Editing a nanobody against a Bifidobacterium simiarum toxin

The target, a toxin from Bifidobacterium simiarum or possibly one domain of it, had this sequence: MNDHFIWFDSKFPWQVYLRIREDDVPAKILRSAYKHQLTTTDIIHAWRTSIGPIAVDDSREDAVYIFLGPKPHAMSWIELGVIFRNDIPIIAHAMKARPKYLRKAGLL

The starting binder, a nanobody of 124 residues, had this sequence: QVQLQESGGGLVQAGGSLKLSCTASGLSLGPFRMGWFRQIARKKREFVASISRSGSTTNYLDSVKGRFIISRDDAKNTLYLQMNSLKPEDTAVYYCAAVSPARRRVTESNVAYWGQGTQVTVSS

Predicted complex (target, then binder):
């Protein structure tokens, strides 16, 4: 079965990566999540193996929940910023995890 | 650190009621699917009840359906379990569980954070 990408918004297109693991909650990935040069594979792996949420940034209209997931084949962590709408996780941000969140999770 | 703390356990006569609470600190419960598990003696923890993020979907162990009511109050960062018509077989340590929002099922292996547990003892 091939994975599919679905674009939901012409201004800020969504990518839905549907994996064939029954227990995984699929997430929509905003274009903004690619700003720090992480691949779709990295982001999805980090989501599937994430811990958290370990923090929330509610300074904006939508609360952004911070998850941490390992980068595949690396000794580093990916920070995911996730918004929930209608029980659907939306990954709006993905980058090398900032030390403040690593400390909060007890990883530093 | 995220911590879940249960309260409201105790000794009650069969047919009685108890209301368990689970209050979170260190993070909001809002994004979590929440559940209650219980452990009878030295057996594996068993699923009791679960509630979705929004509160709109609940699930129950067959033996507690109609007697137990799970609810959540995200403004108070608290999960509840109202236990009515208690039976001696409900005697157990009850655990609050926050299930990772990255997982679909409310199972032991998907729990991100556990509470410390509260003893419920139902005498005949």
């Amino acid at each position: 079965m091939n994975d599919h990408f679905i674009w939901f918004d012409s201004k800020f297109p969504w990518q839905v990566y549907l994996r064939i693991r029954e227990d995984d909650v699929p997430a929509k990935i905003l274009r903004s999540a690619y700003k720090h040069q992480l691949t779709t594979t990295d982001i999805i792996h980090a989501w599937r193996t994430s811990i958290g949420p370990i923090a929330v940034d509610d300074s904006r209209e939508d609360a952004v929940y911070i998850f941490l997931g390992p980068k595949p084949h690396a000794m580093s962590w990916i920070e995911l910023g996730v918004i929930f709408r209608n029980d659907i996780p939306i990954i709006a941000h993905a980058m090398k995890a900032r030390p403040k969140y690593l400390r909060k999770a007890g990883l530093l | 650190q995220v911590q879940l703390q249960e309260s409201g356990g105790g000794l009650v006569q069969a047919g009685g009621s108890l209301k368990l609470s689970c209050t979170a600190s260190g993070l909001s419960l809002g994004p979590f699917r929440m559940g209650w598990f219980r452990q009878i003696a030295r057996k594996k923890r068993e699923f009791v009840a679960s509630i979705s993020r929004s509160g709109s979907t609940t699930n129950y162990l067959d033996s507690v359906k109609g007697r137990f009511i799970i609810s959540r109050d995200d403004a108070k960062n608290t999960l509840y379990l109202q236990m009515n018509s208690l039976k001696p077989e409900d005697t157990a340590v009850y655990y609050c569980a926050a299930v990772s929002p990255a997982r679909r099922r409310v199972t032991e292996s998907n729990v991100a954070y556990w509470g410390q547990g509260t003893q419920v003892t139902v005498s005949s």

The site on the target included an acidic loop from Glu22 to Pro26, a helix carrying Trp47 and Arg48, the following loop through Pro53, and strands bearing Ile54, Ala55, Tyr65, Phe67 and Phe84, with Asp87 nearby. The nanobody met it with its three binding loops, CDR1, CDR2 and CDR3. Residues are numbered sequentially along each chain, not by an antibody scheme.

All structures and binding outcomes here were computed, and none was measured. Each trial made one edit to the baseline, the best design up to that point.

The first trial changed alanine 102 to glycine in CDR3. The alanine lay against the target's Trp47 and formed a backbone-to-backbone hydrogen bond with Val25. Predicted affinity was far lower, and the model could not place the binder with confidence. Removing the methyl group probably cost the contact with the tryptophan and loosened the loop.

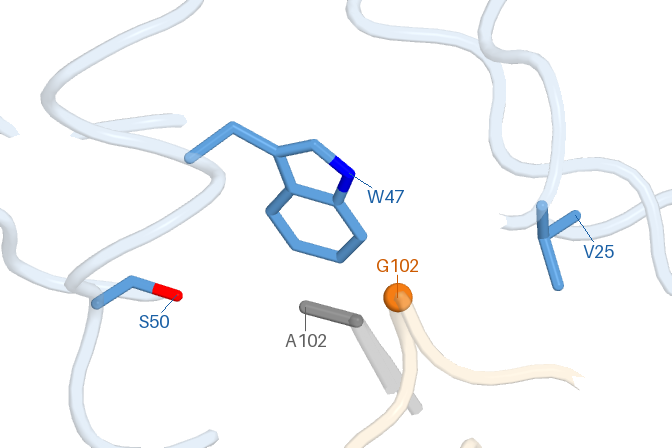
Alanine 102 to glycine, with the old side chain in gray, the new residue in orange and the target's Val25, Trp47 and Ser50 in blue. These views use one predicted model apiece and draw its polar contacts as dashes; some don't hold up in repeat predictions, and the text doesn't count them.

Next came arginine 103 to asparagine, also in CDR3. The arginine made a salt bridge with the target's Asp24 and a hydrogen bond to the backbone of Arg48. The edit was predicted to weaken binding greatly, and no reliable binding geometry emerged. Asparagine is shorter and neutral, so it likely could not replace arginine's reach and charge.

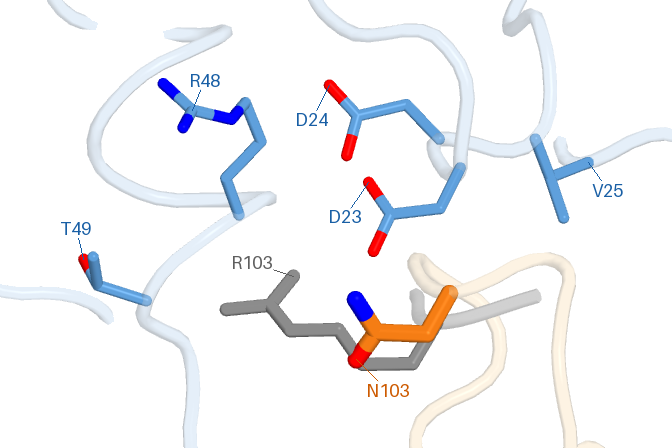
Arginine 103 to asparagine, near the target's Asp23, Asp24 and Arg48.

The third trial changed asparagine 110 to tyrosine, at a CDR3 position that hydrogen-bonded to the target's Asp23. The variant was less likely to bind, by the model, and its placement was uncertain. A bulky ring may have been unable to offer a hydrogen bond where the compact amide had.

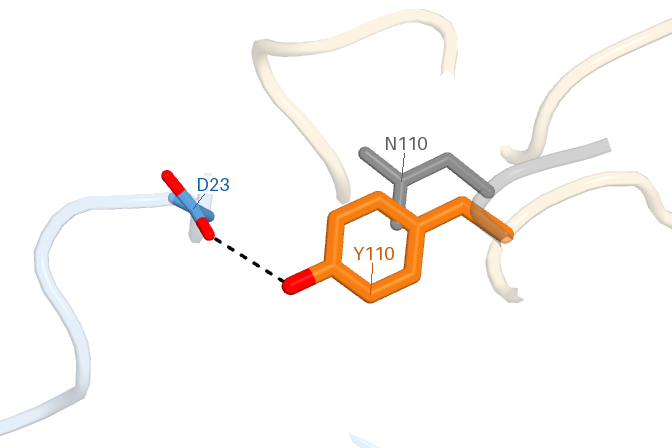
Asparagine 110 to tyrosine, beside the target's Asp23.

The CDR3 edit arginine 105 to proline replaced a residue that rested on the target's Asp23 and bonded to it through its own backbone. This was computed to be highly unfavorable, with no trustworthy arrangement of the complex. Proline has no backbone NH to donate and restricts the chain, either of which could have disturbed the contact.

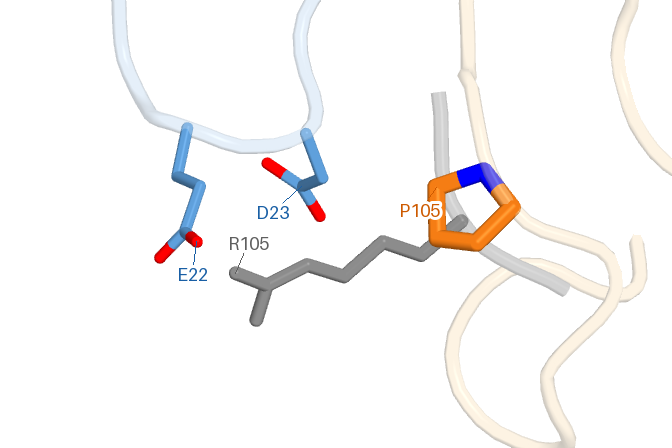
Arginine 105 to proline, near the target's Glu22 and Asp23.

In CDR1, the next trial changed phenylalanine 32 to tyrosine. The original ring sat against the target's Gly52 and Pro53. Predicted affinity was about the same, and the baseline was kept. Tyrosine preserved the packing and added a hydrogen bond to the Gly52 backbone, but the binder's Arg105 lost its backbone bond to Asp23. The gain and loss may have cancelled.

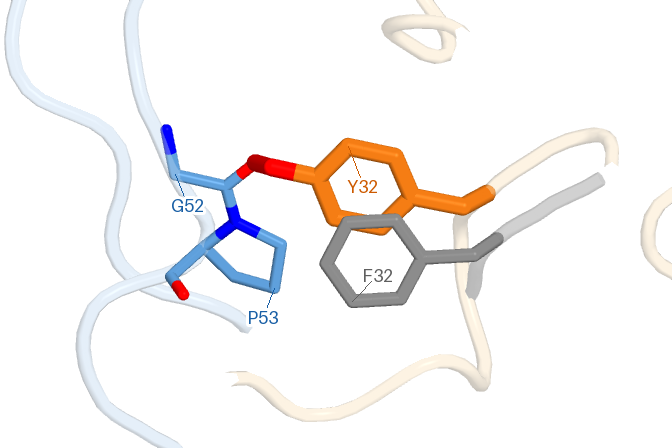
Phenylalanine 32 to tyrosine, with the target's Gly52 and Pro53.

Arginine 105 to glycine returned to the residue that leaned on the target's Asp23 and hydrogen-bonded to it. The modelled interaction got weaker, and the binder's position was again in doubt. Glycine keeps the backbone NH, so a missing donor could not explain both results here. The arginine side chain probably mattered too, through its packing or its positive charge beside an acidic loop.

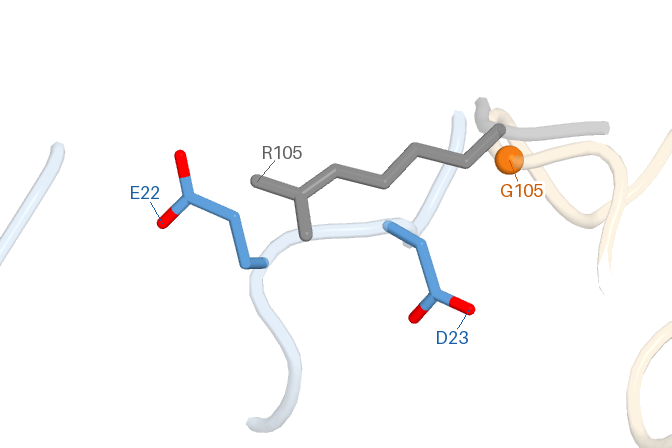
Arginine 105 to glycine, near the target's Glu22 and Asp23.

The seventh trial changed proline 101 to leucine. This CDR3 proline nestled among the target's Pro53, Phe67 and Phe84. The edit was predicted to weaken binding and left no dependable picture of the interface. Leucine is also hydrophobic, which suggested that proline's compact shape or its restraint on the backbone was important.

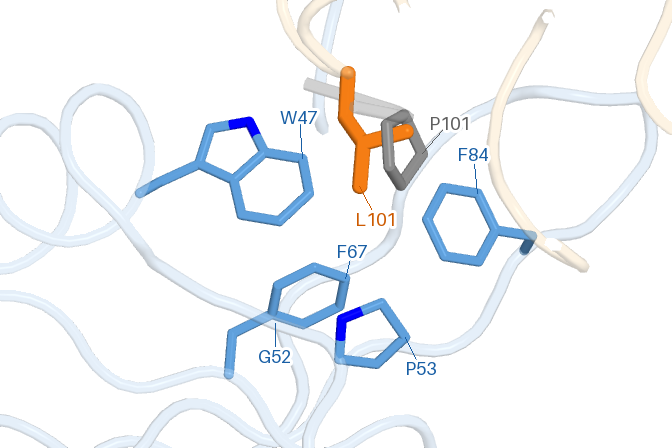
Proline 101 to leucine, among the target's Pro53, Phe67 and Phe84.

Leucine 27 to methionine altered a CDR1 residue lying across the target's Pro53, Ile54 and Ala55. Predicted affinity was higher, and this design became the baseline. Methionine touched the same residues, while the binder's Gln1 gained a hydrogen bond to the backbone of the target's Lys104. The unbranched, flexible side chain may have settled more easily on this surface, though the contacts did not establish a cause.

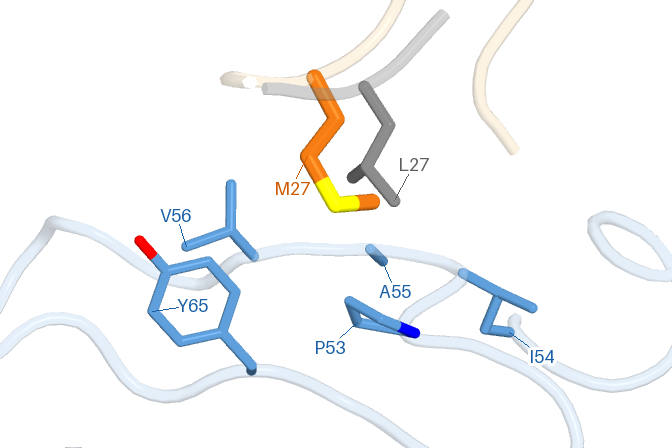
Leucine 27 to methionine, against the target's Pro53, Ile54 and Ala55.

The next trial changed arginine 53 to tyrosine in CDR2. The arginine touched the target's Phe84 and formed a salt bridge with Asp87. The edit was computed to be unfavorable. Tyrosine rested on Asp87 but kept neither original interaction, and the binder's Gln1 bond disappeared. A neutral ring was probably a poor substitute for a positive charge beside the aspartate.

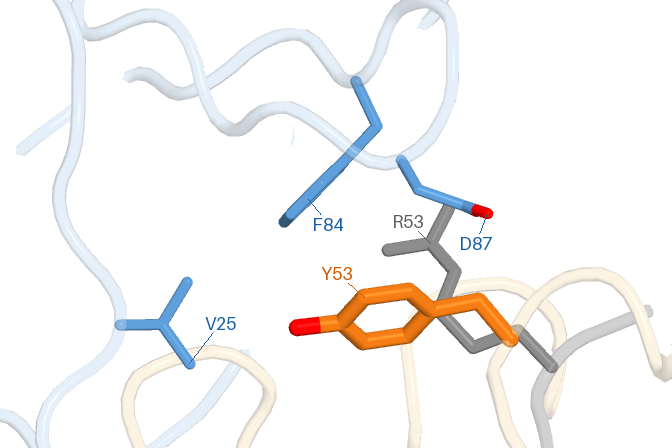
Arginine 53 to tyrosine, near the target's Phe84 and Asp87.

Alanine 102 to tyrosine revisited the residue that touched the target's Trp47 and paired with the Val25 backbone. The model rated this variant less likely to bind. Tyrosine kept those contacts, packed against Arg48 and hydrogen-bonded to its backbone, and the binder's Pro31 and Pro101 gained packing. However, the binder's Met27 left Ile54 and Ala55, and the Gln1 bond was lost. The large ring may have shifted the binder. Together with the glycine result, this suggested a position suited to a small side chain.

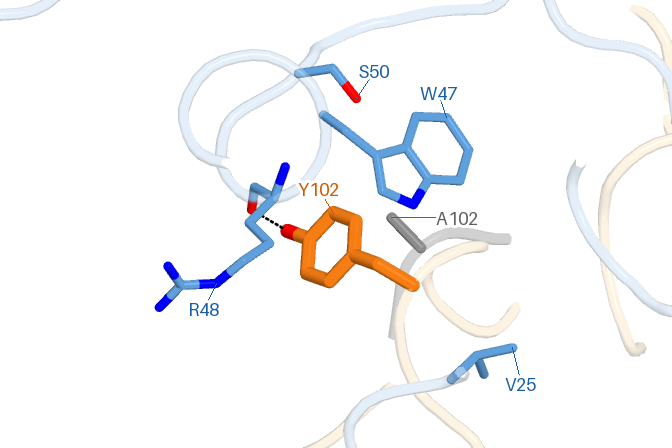
Alanine 102 to tyrosine, with the target's Val25, Trp47 and Arg48.

The eleventh trial changed serine 100 to asparagine, at a CDR3 position with no consistent target contact. The modelled interaction got much stronger, and the edit joined Met27 in the baseline. Asn100 hydrogen-bonded to the backbone of the target's Ser50, and the binder's Arg103 now did so too. The longer amide probably reached a backbone group that serine could not, and may have steadied the surrounding loop.

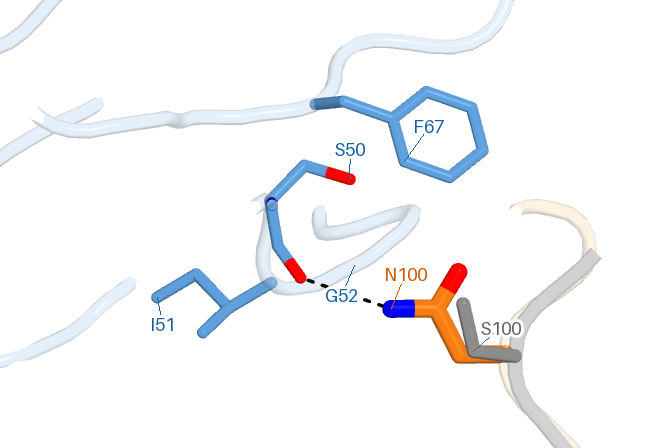
Serine 100 to asparagine, beside the target's Ser50, Ile51 and Gly52.

Proline 31 to valine followed in CDR1, where the proline then lay against the target's Tyr65 and Phe84. The edit was predicted to strengthen binding and was carried forward. Valine touched the same aromatic rings, and the binder's Gln1 bond to Lys104 was lost, so the contacts alone did not explain the gain. Valine may have fitted the rings better or let the loop relax.

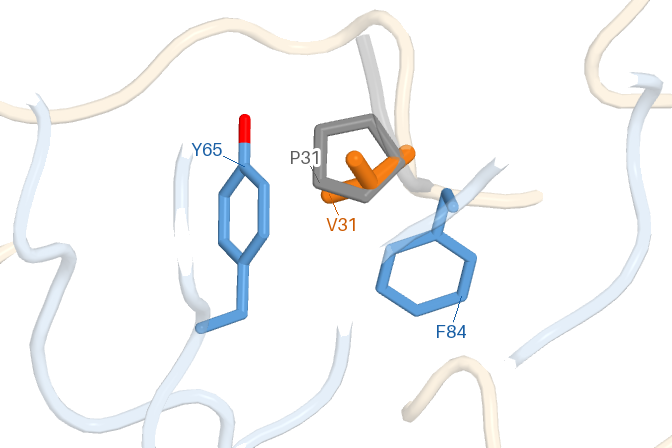
Proline 31 to valine, against the target's Tyr65 and Phe84.

The next edit was arginine 103 to phenylalanine. In this baseline the arginine bonded to the backbones of the target's Arg48 and Ser50, without its earlier salt bridge. Predicted affinity was lower. The ring packed on Asp23 and Arg48 but made neither bond, although the binder's Asn100 gained a further bond to Ser50. As with asparagine, the likely problem was the loss of a long, positively charged hydrogen-bond donor.

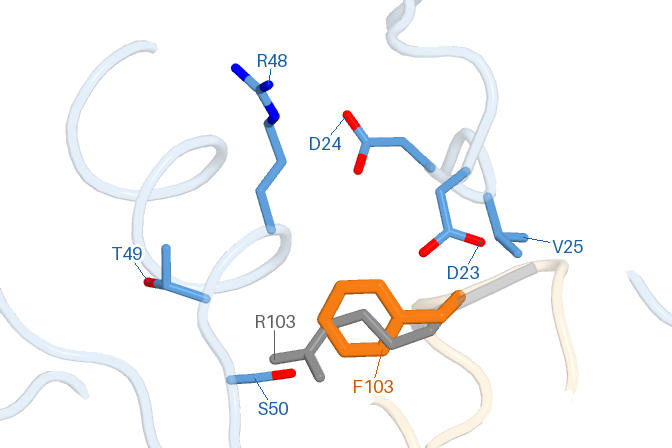
Arginine 103 to phenylalanine, near the target's Asp23, Arg48 and Ser50.

Proline 101 to isoleucine again replaced the residue seated among the target's Pro53, Phe67 and Phe84. It was computed to be strongly unfavorable. Isoleucine kept those partners, but the binder's other contacts shifted: Met27 traded Tyr65 for Ile54, Val31 traded Phe84 for Pro53, and Arg103 lost its bond to Ser50. Replacing the rigid ring seemed to unsettle the neighboring residues.

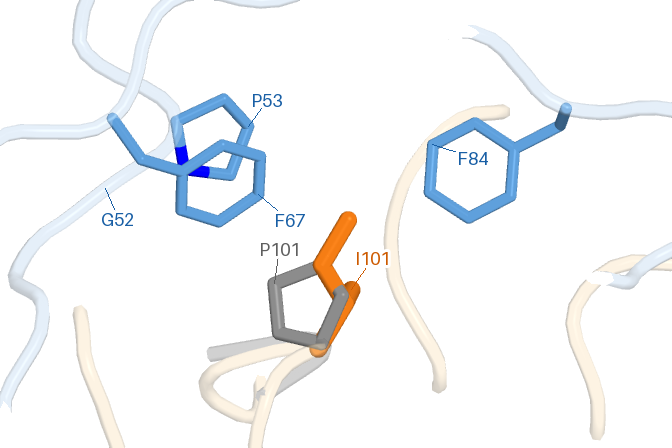
Proline 101 to isoleucine, among the target's Pro53, Phe67 and Phe84.

Another trial changed asparagine 110 to lysine, replacing the amide that bonded to the target's Asp23. The modelled interaction got weaker. Lysine only grazed Asp23, and new contacts from the binder's Val31 to Pro53 and Asn100 to Ser50 and Phe67 did not compensate. Like tyrosine, lysine was probably too long for this hydrogen bond, despite its complementary charge.

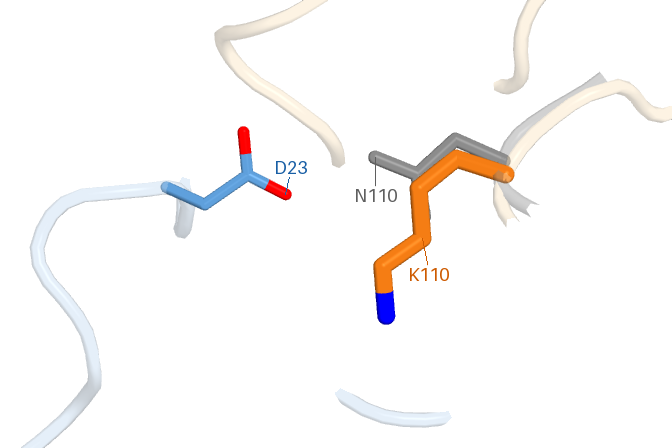
Asparagine 110 to lysine, beside the target's Asp23.

Proline 101 to phenylalanine put an aromatic ring where proline had met the target's Pro53, Phe67 and Phe84. By the model, this variant was far less likely to bind. Phenylalanine kept those contacts and also reached Trp47 and Tyr65, while the binder's Arg105 gained a salt bridge with Asp23. These contacts did not account for the drop. Since leucine and isoleucine also fared worse, proline's shape and control of the loop remained the likeliest explanation.

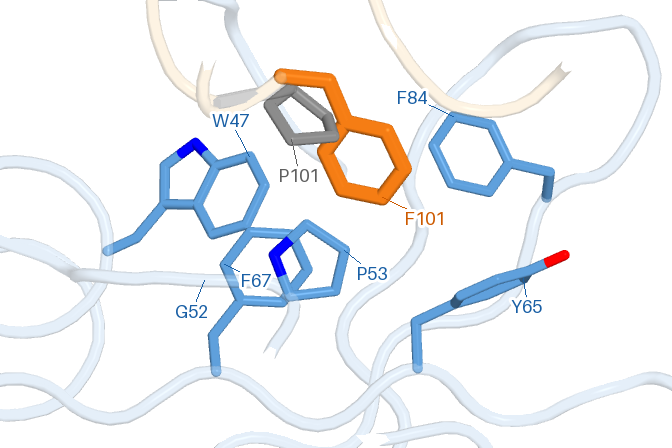
Proline 101 to phenylalanine, among the target's Trp47, Pro53, Tyr65, Phe67 and Phe84.

The best design combined leucine 27 to methionine, serine 100 to asparagine and proline 31 to valine. Its predicted affinity was far higher than that of the starting nanobody, and its interface was modelled with confidence. Its sequence was: QVQLQESGGGLVQAGGSLKLSCTASGMSLGVFRMGWFRQIARKKREFVASISRSGSTTNYLDSVKGRFIISRDDAKNTLYLQMNSLKPEDTAVYYCAAVNPARRRVTESNVAYWGQGTQVTVSS

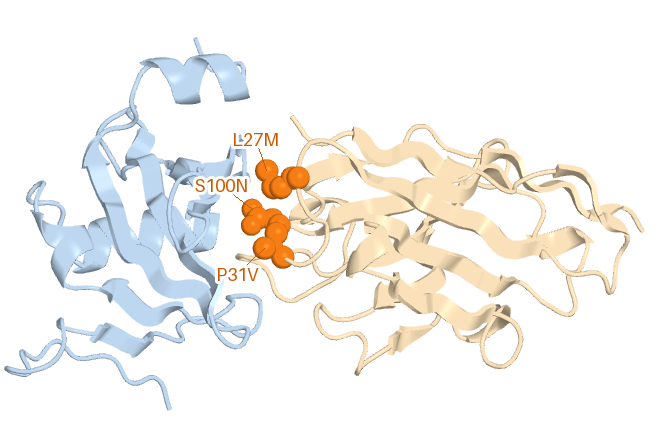
The whole final complex, with the target in pale blue, the binder in pale orange and the side chains that differ from the start as orange spheres.

For this target, the predictions favored a binder that paired hydrophobic packing with well-placed hydrogen bonds. The target's surface around Pro53, Tyr65, Phe67 and Phe84 suited a flexible methionine at binder position 27, valine at 31, phenylalanine or tyrosine at 32 and, above all, proline at 101. A small alanine at 102 suited the target's Trp47. The target's backbone at Arg48 and Ser50 favored polar partners, asparagine at 100 and arginine at 103, while its Asp87 favored arginine at 53. Its acidic loop around Asp23 was held by the binder's Arg104, which was never edited, along with Arg105 and the short amide of Asn110.

The predictions argued against glycine at 102 or 105, proline at 105, larger side chains at 101, 102 or 110, and neutral replacements for the arginines at 53 and 103. Extra contacts alone did not ensure higher predicted affinity.